The target is a bacterial toxin: MKHYLLSPEAKTDITNIRQYTTQQWGKTQADKYILRLRERMRWLADNPMLGRARDEIKEGYRSFSEGDHVIFYRMAGSAIEVIGIPHQNMDIEQNLSSGNLLLPDIADYEPEDG

Starting antibody Fv (heavy chain HC, light chain LC, each numbered sequentially): VH: QVQLQESGPGLVKPSETLSLTCTVSGGSISDGFYYWGWIRQPPGKGLEWIGSISYSGLTDYNPSLKSRVTISVDTSKNQFSLKMNSMTAADTAVYYCARDEYMQDKSTGDYGPGAFAYWGQGTLVTVSS VL: QSALTQPPSVSGAPGQRVAISCTGSSAKLGRNNNVHWYQQLPRTAPKLLIYGASNRLSGVPDRFSGSQSGTSASLVITGLQPEDEADYFCQSKELILNISVFGTGTKVTVL

This is the structural model for those sequences.
Amino acid sequence: MKHYLLSPEAKTDITNIRQYTTQQWGKTQADKYILRLRERMRWLADNPMLGRARDEIKEGYRSFSEGDHVIFYRMAGSAIEVIGIPHQNMDIEQNLSSGNLLLPDIADYEPEDG
Amino acid sequence: QVQLQESGPGLVKPSETLSLTCTVSGGSISDGFYYWGWIRQPPGKGLEWIGSISYSGLTDYNPSLKSRVTISVDTSKNQFSLKMNSMTAADTAVYYCARDEYMQDKSTGDYGPGAFAYWGQGTLVTVSS
Amino acid sequence: QSALTQPPSVSGAPGQRVAISCTGSSAKLGRNNNVHWYQQLPRTAPKLLIYGASNRLSGVPDRFSGSQSGTSASLVITGLQPEDEADYFCQSKELILNISVFGTGTKVTVL
Repeated sequence: MKHYLLSPEAKTDITNIRQYTTQQWGKTQADKYILRLRERMRWLADNPMLGRARDEIKEGYRSFSEGDHVIFYRMAGSAIEVIGIPHQNMDIEQNLSSGNLLLPDIADYEPEDG
Repeated sequence: QVQLQESGPGLVKPSETLSLTCTVSGGSISDGFYYWGWIRQPPGKGLEWIGSISYSGLTDYNPSLKSRVTISVDTSKNQFSLKMNSMTAADTAVYYCARDEYMQDKSTGDYGPGAFAYWGQGTLVTVSS
Repeated sequence: QSALTQPPSVSGAPGQRVAISCTGSSAKLGRNNNVHWYQQLPRTAPKLLIYGASNRLSGVPDRFSGSQSGTSASLVITGLQPEDEADYFCQSKELILNISVFGTGTKVTVL
């Protein structure tokens, strides 16, 4: 089974999602939601072409919606790199144009298995 | 093409446990693209989602039924199952299994929230003494 | 969670237009593309008709159309045909908790 890498931005997104979801629905539901997101990221590592091409944002970027979030990723050798997990109501093009929220620092990646 | 078929008893005594199995053919439960759901319909009434399960066993349940429902998956048999405890006459219904799958939005190209695209034929379960 | 609200019935003559509303809380219907529609003929399983608010499943006639705005969604049948007489259910999903909710159902009668 192939695996995924989380960029620093994606790791921050997961932390923020867990915190917000815990406040709204409690720890048990937050843990389930995070597990669901991680399982989707594993699935995308095995099926990377099923995400929508997002070359209009940056060449090679792809996305897939899960729950209230959009998983942004790109190919990274035999794995995928998850570059951000923004909320689906966020203006993705505007946020990516600002260069902060969805453009991860690629210098510090770690493989993630859920 | 994928087909789903419910099996189990058509009659259950009050207070007993209902046990149903859905057998999937023409497709694989191991595919993480799908969720596998149970939905019921009392005679002459509407549809009620009972719960769903992923290929890895992650379950979600209708909050009103959660305390009495267990859904499980057996990927080696390509089956998923429903157990519902403490059955009463109010639980008399047609029970359906269905495949919940992501559907691609034609305008955006993104996959949106899943829909139940394939259903079994349903099985009537009567709760009677 | 309570069901999504639909009118119990609507009717029209052949060739006419009928519309079925589906309403719920903002937690269930407060986003685009999260409502699906099913047709159920007597003594049969429901059949997916429209997904993601407005996308017709392959083989569904173009006289069926759907839309969603705010906490309301709508299924419209134009050019009503006798074979459209059925029950119609909307369905949405609360996306964080992954909870599916069906509407109360609408019987369409062709006069």

All structures and effects below are model predictions, and none has been checked by experiment.

HC G32A + LC N98D scores far below the starting design, which remains the incumbent. Originally, the backbone of HC G32 in CDR-H1 hydrogen-bonds to target R40, and LC N98 in CDR-L3 rests against target R36. The mutant cannot be placed reliably on the toxin, so its contacts offer no explanation.

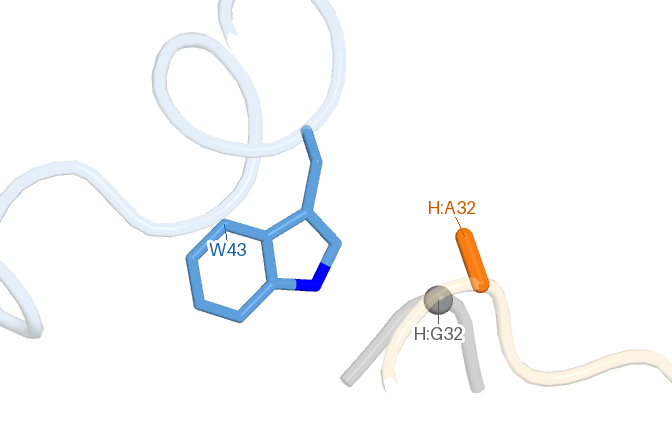
HC G32A near target W43, with the old side chain gray, the new one orange and the target blue. Each close-up shows one of several predicted models, with close polar atoms joined by dashes; a bond that most other predictions lack is treated as absent in the text.

With HC S56G + HC Y102K, predicted affinity rises, and both mutations are kept. Glycine gives up a CDR-H2 hydrogen bond to target E39. In CDR-H3, lysine lies against target R40 and F64 as tyrosine did, but trades hydrogen bonds to R40 and E66 for one to the backbone of target S65. HC L58 gains contact with target L35 and E39, while HC G32 loses its bond. Lysine's long, amine-tipped chain may suit this spot, though either mutation could be responsible.

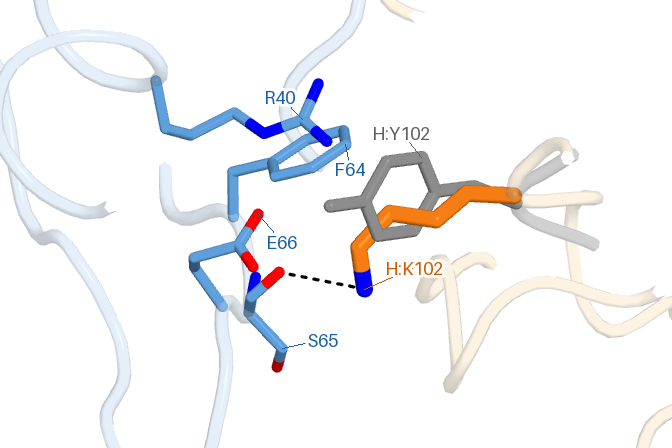
HC Y102K with target R40, F64, S65 and E66.

HC Y111F + LC L97I is a poorer predicted binder than the incumbent. The CDR-H3 ring still meets target F64, the CDR-L3 side chain still meets target W25 and Q29, and HC T108 adds a backbone hydrogen bond to target R52. These contacts do not explain the decline.

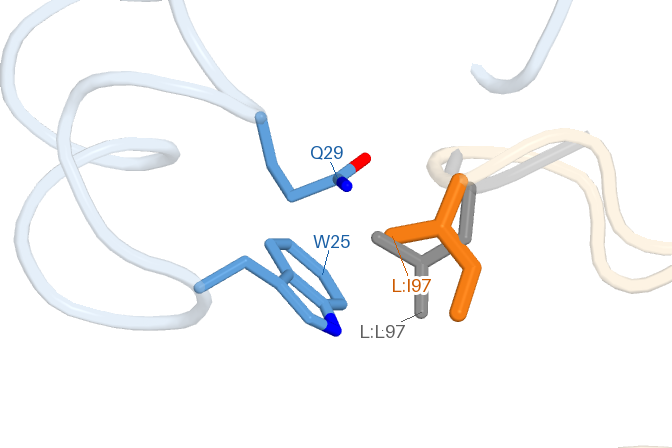
LC L97I with target W25 and Q29.

HC D60Y + LC I96V scores above the incumbent and replaces it. In CDR-H2, a salt bridge to target K32 gives way to tyrosine packing against that lysine, whose methylene groups offer a ring some nonpolar surface. The smaller LC V96 retains isoleucine's contacts with target W25, Y33 and D68 and its backbone bond to target R36. This mutant alone cannot separate the two effects.

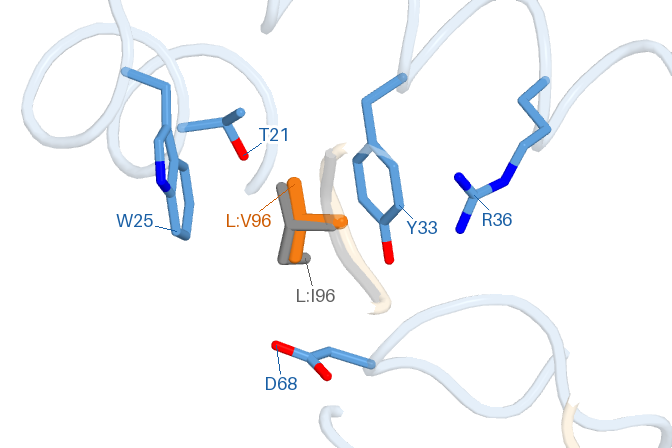
LC I96V among target T21, W25, Y33, R36 and D68.

HC G109W + HC D110Y is expected to hurt badly. In the incumbent's CDR-H3, the glycine grazes target R52 and the aspartate forms a salt bridge with it. No dependable pose emerges for the mutant, perhaps because two bulky rings crowd the loop while removing its charge pairing.

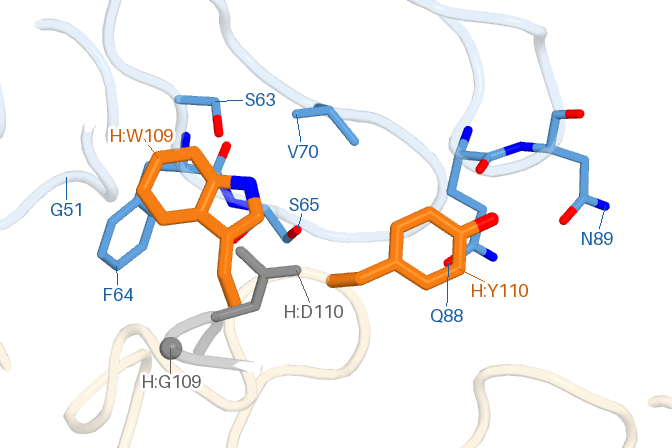
HC G109W + HC D110Y overlaid on the earlier pose, near target S63, F64, S65, Q88 and N89.

For HC G56L + LC R31T, predicted affinity falls steeply. Where glycine only brushed target E39, leucine now contacts target Y61, F72, I83 and P86 in a different binding pose. LC position 31, in CDR-L1, has no stable contact before or after. The leucine may not fit the original arrangement, and its new hydrophobic contacts evidently do not compensate.

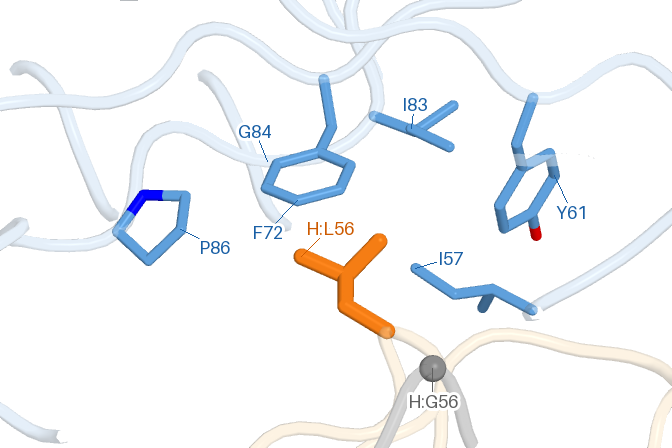
HC G56L near target Y61, F72, I83 and P86, with the old binder overlaid on the new pose.

HC F33T + HC S54A scores far below the incumbent. HC F33 normally spreads across the helical target residues E39, R40 and W43, while HC S54 hydrogen-bonds to E39. The mutant's placement is uncertain. Threonine covers less surface and alanine has no hydroxyl, so either loss could matter.

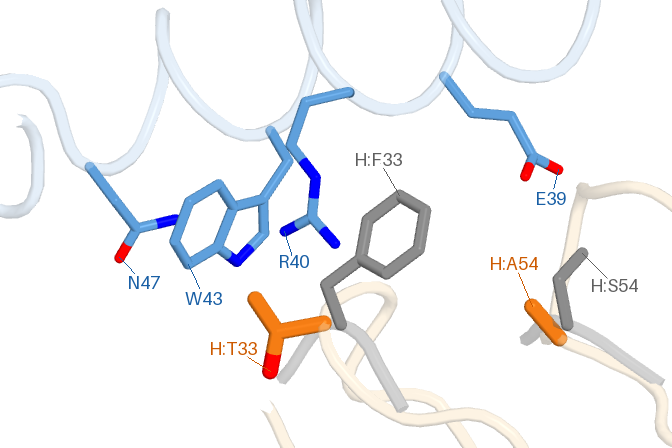
HC F33T + HC S54A overlaid on the earlier pose, with target E39, R40, W43 and N47.

HC G56R + HC T108E is a much poorer predicted binder. Beforehand, the glycine skims target E39 and the threonine's backbone bonds to target R52. Both new charges look complementary, yet no convincing complex results. Together with the leucine mutant, this suggests little room at HC position 56, although each had a second mutation.

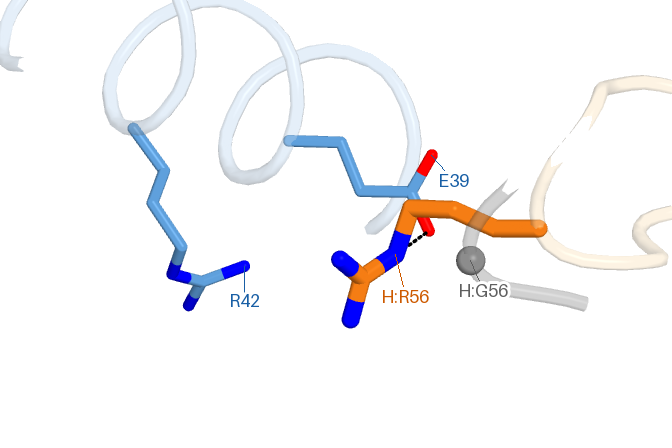
HC G56R with target E39 and R42.

HC K102F + LC V96Y makes predicted affinity fall sharply. Phenylalanine keeps contact with target R40 but loses F64 and the bond to the S65 backbone, which its ring cannot donate. LC Y96 preserves valine's contacts, and HC Y111 picks up target L50. The lost lysine interactions are a plausible cause, but the added bulk in CDR-L3 may contribute.

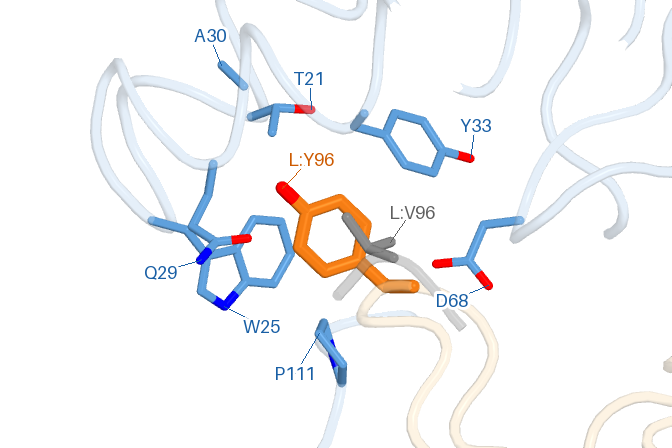
LC V96Y among target T21, W25, Q29, Y33 and D68.

The reversion HC Y60D scores below the incumbent. The salt bridge to target K32 returns in place of ring packing, and HC L58 also gains contact with that lysine. As a lone mutation, it shows that the predictions prefer tyrosine here, possibly because an exposed salt bridge gains little over interacting with water.

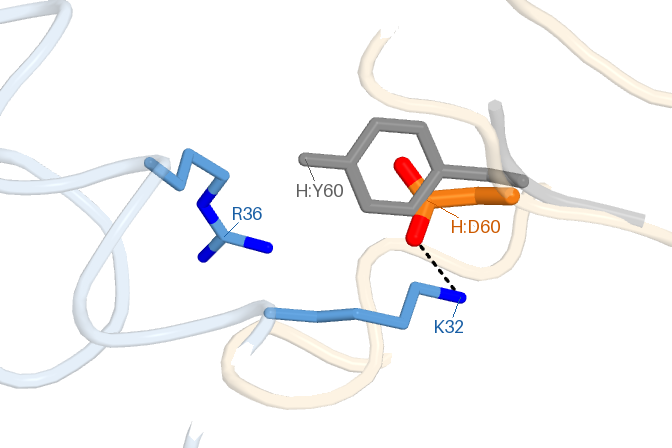
HC Y60D with target K32 and R36.

HC Y35F is expected to help, and the mutant becomes the incumbent. This CDR-H1 tyrosine only grazes target R36 and E66, whereas phenylalanine settles against R36. HC Y60 gains a hydrogen bond to target R36, LC N32 gains one to target Q88, and HC L58 meets target K32. HC S54 and HC L58 lose their respective bond and packing with target E39. Removing the hydroxyl may let the ring sit more snugly against the arginine.

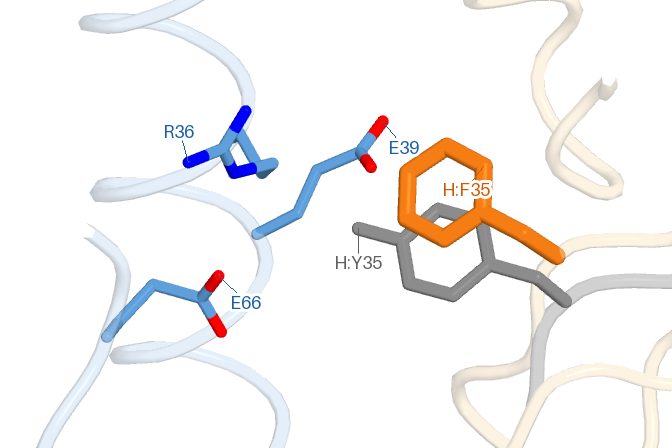
HC Y35F with target R36, E39 and E66.

HC S54G + LC R31G scores about level with the incumbent and is not adopted. The serine's marginal contact with target E39 disappears, as do the arginine's with target Q88 and N89. HC Y55 engages target R36, E39 and R40, while HC F33, HC F35 and LC N32 each lose some packing. Neither replaced side chain appears essential here.

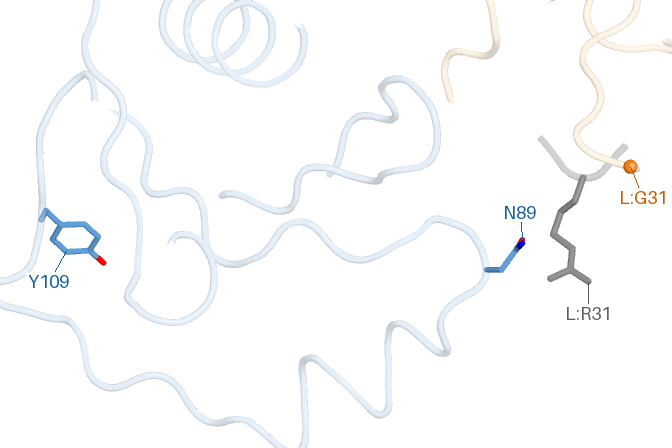
LC R31G with target N89 and Y109.

With HC L58K, predicted affinity falls a long way. The CDR-H2 leucine lies against target K32 and R36, and the mutant has no trustworthy pose. Placing another positive charge beside those two probably replaces favorable nonpolar packing with repulsion.

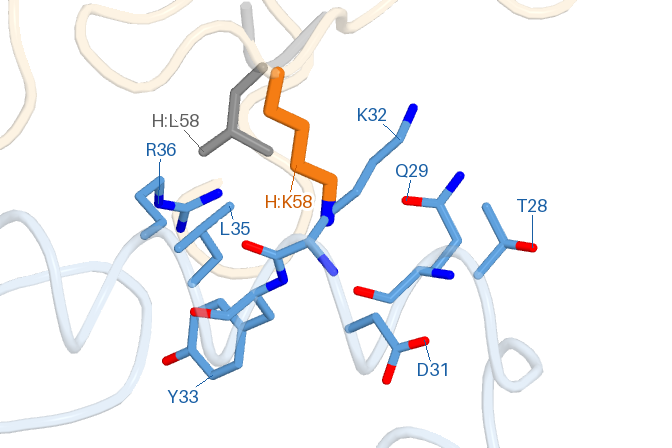
HC L58K overlaid on the earlier pose, near target D31, K32, L35 and R36.

HC F33K + HC F35M is a far poorer predicted binder. Lysine retains target W43 but loses E39 and R40, and methionine fails to hold target R36. The pose shifts, costing HC Y60 its packing on target K32 and bond to R36, and LC N32 its bond to target Q88. Flexible chains seem to be poor substitutes for one or both CDR-H1 rings.

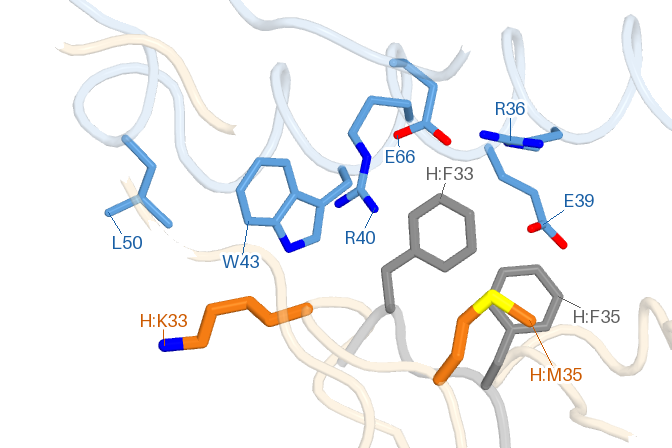
HC F33K + HC F35M with target R36, E39, R40, W43, L50 and E66.

HC F33K + HC Y111R scores far below the incumbent. It removes the ring covering target E39, R40 and W43 and the one against target F64, and no reliable pose is found. Lost aromatic packing and added positive charge near the toxin's arginines are both possible causes.

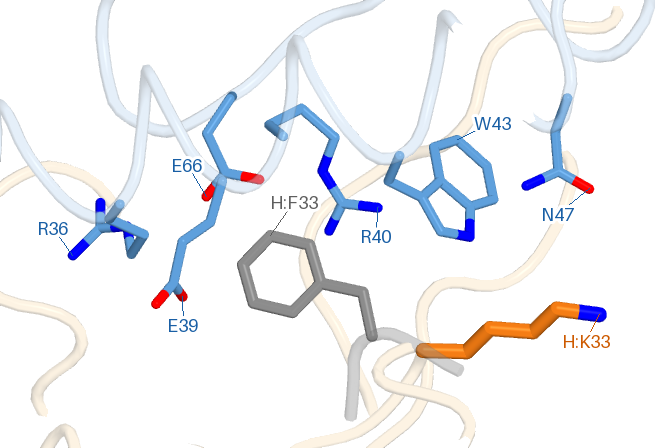
HC F33K overlaid on the earlier pose, near target R36, E39, R40 and W43.

HC D110S + LC L95Y is expected to hurt greatly. The aspartate, by now hydrogen-bonded to target S65, becomes a serine bonded to target R52. Tyrosine keeps leucine's backbone bond to target R36 and contact with G67, and also reaches D68. CDR-H1 gains contacts with target R40, W43 and F64, but HC F33 leaves E39 and R40, and HC Y60 loses its bond to R36. The new contacts may be worth less than those displaced.

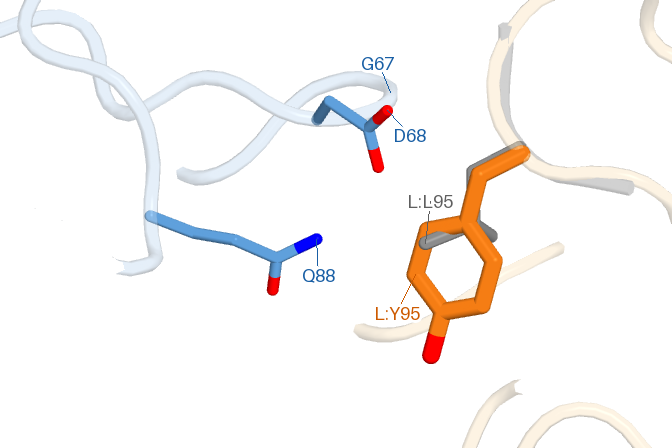
LC L95Y with target G67, D68 and Q88.

The best design is HC Y35F + HC S56G + HC D60Y + HC Y102K + LC I96V, a far better predicted binder than the start, with a confidently modelled interface: VH: QVQLQESGPGLVKPSETLSLTCTVSGGSISDGFYFWGWIRQPPGKGLEWIGSISYGGLTYYNPSLKSRVTISVDTSKNQFSLKMNSMTAADTAVYYCARDEKMQDKSTGDYGPGAFAYWGQGTLVTVSS VL: QSALTQPPSVSGAPGQRVAISCTGSSAKLGRNNNVHWYQQLPRTAPKLLIYGASNRLSGVPDRFSGSQSGTSASLVITGLQPEDEADYFCQSKELVLNISVFGTGTKVTVL

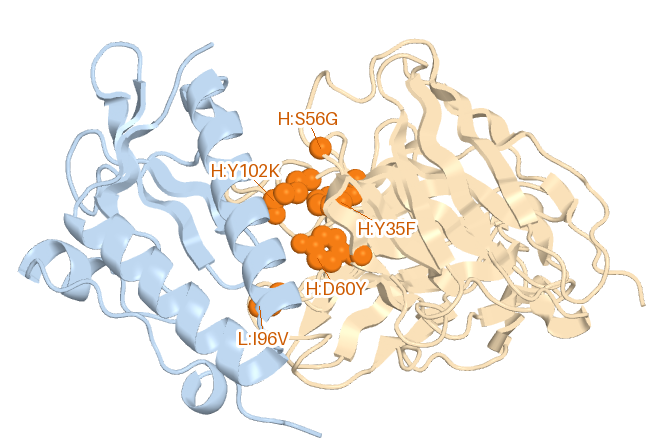
The final complex, with the target pale blue, the binder pale orange and the mutated side chains as orange spheres.

Against this toxin, the predictions favor aromatic and nonpolar side chains along the helical face bearing K32, R36, E39, R40 and W43. Single mutations support phenylalanine at HC 35, leucine at HC 58 and tyrosine at HC 60, while the case for a ring at HC 33 rests on double mutants. Around target F64 and S65, the favored set is HC K102, which both packs and donates a hydrogen bond, the polar HC D110 and the aromatic HC Y111. Aliphatic residues at LC 95 to 97 cover target W25, Q29, Y33, G67 and D68, with backbone bonds to R36 and LC N98 packed alongside.

The predictions disfavor positive charge at HC 58. Less certainly, because the mutations came in pairs, they also disfavor large residues at HC 56, bulky rings at HC 109 and 110, and exchanging the rings at HC 33, 35 and 111 for small or flexible side chains.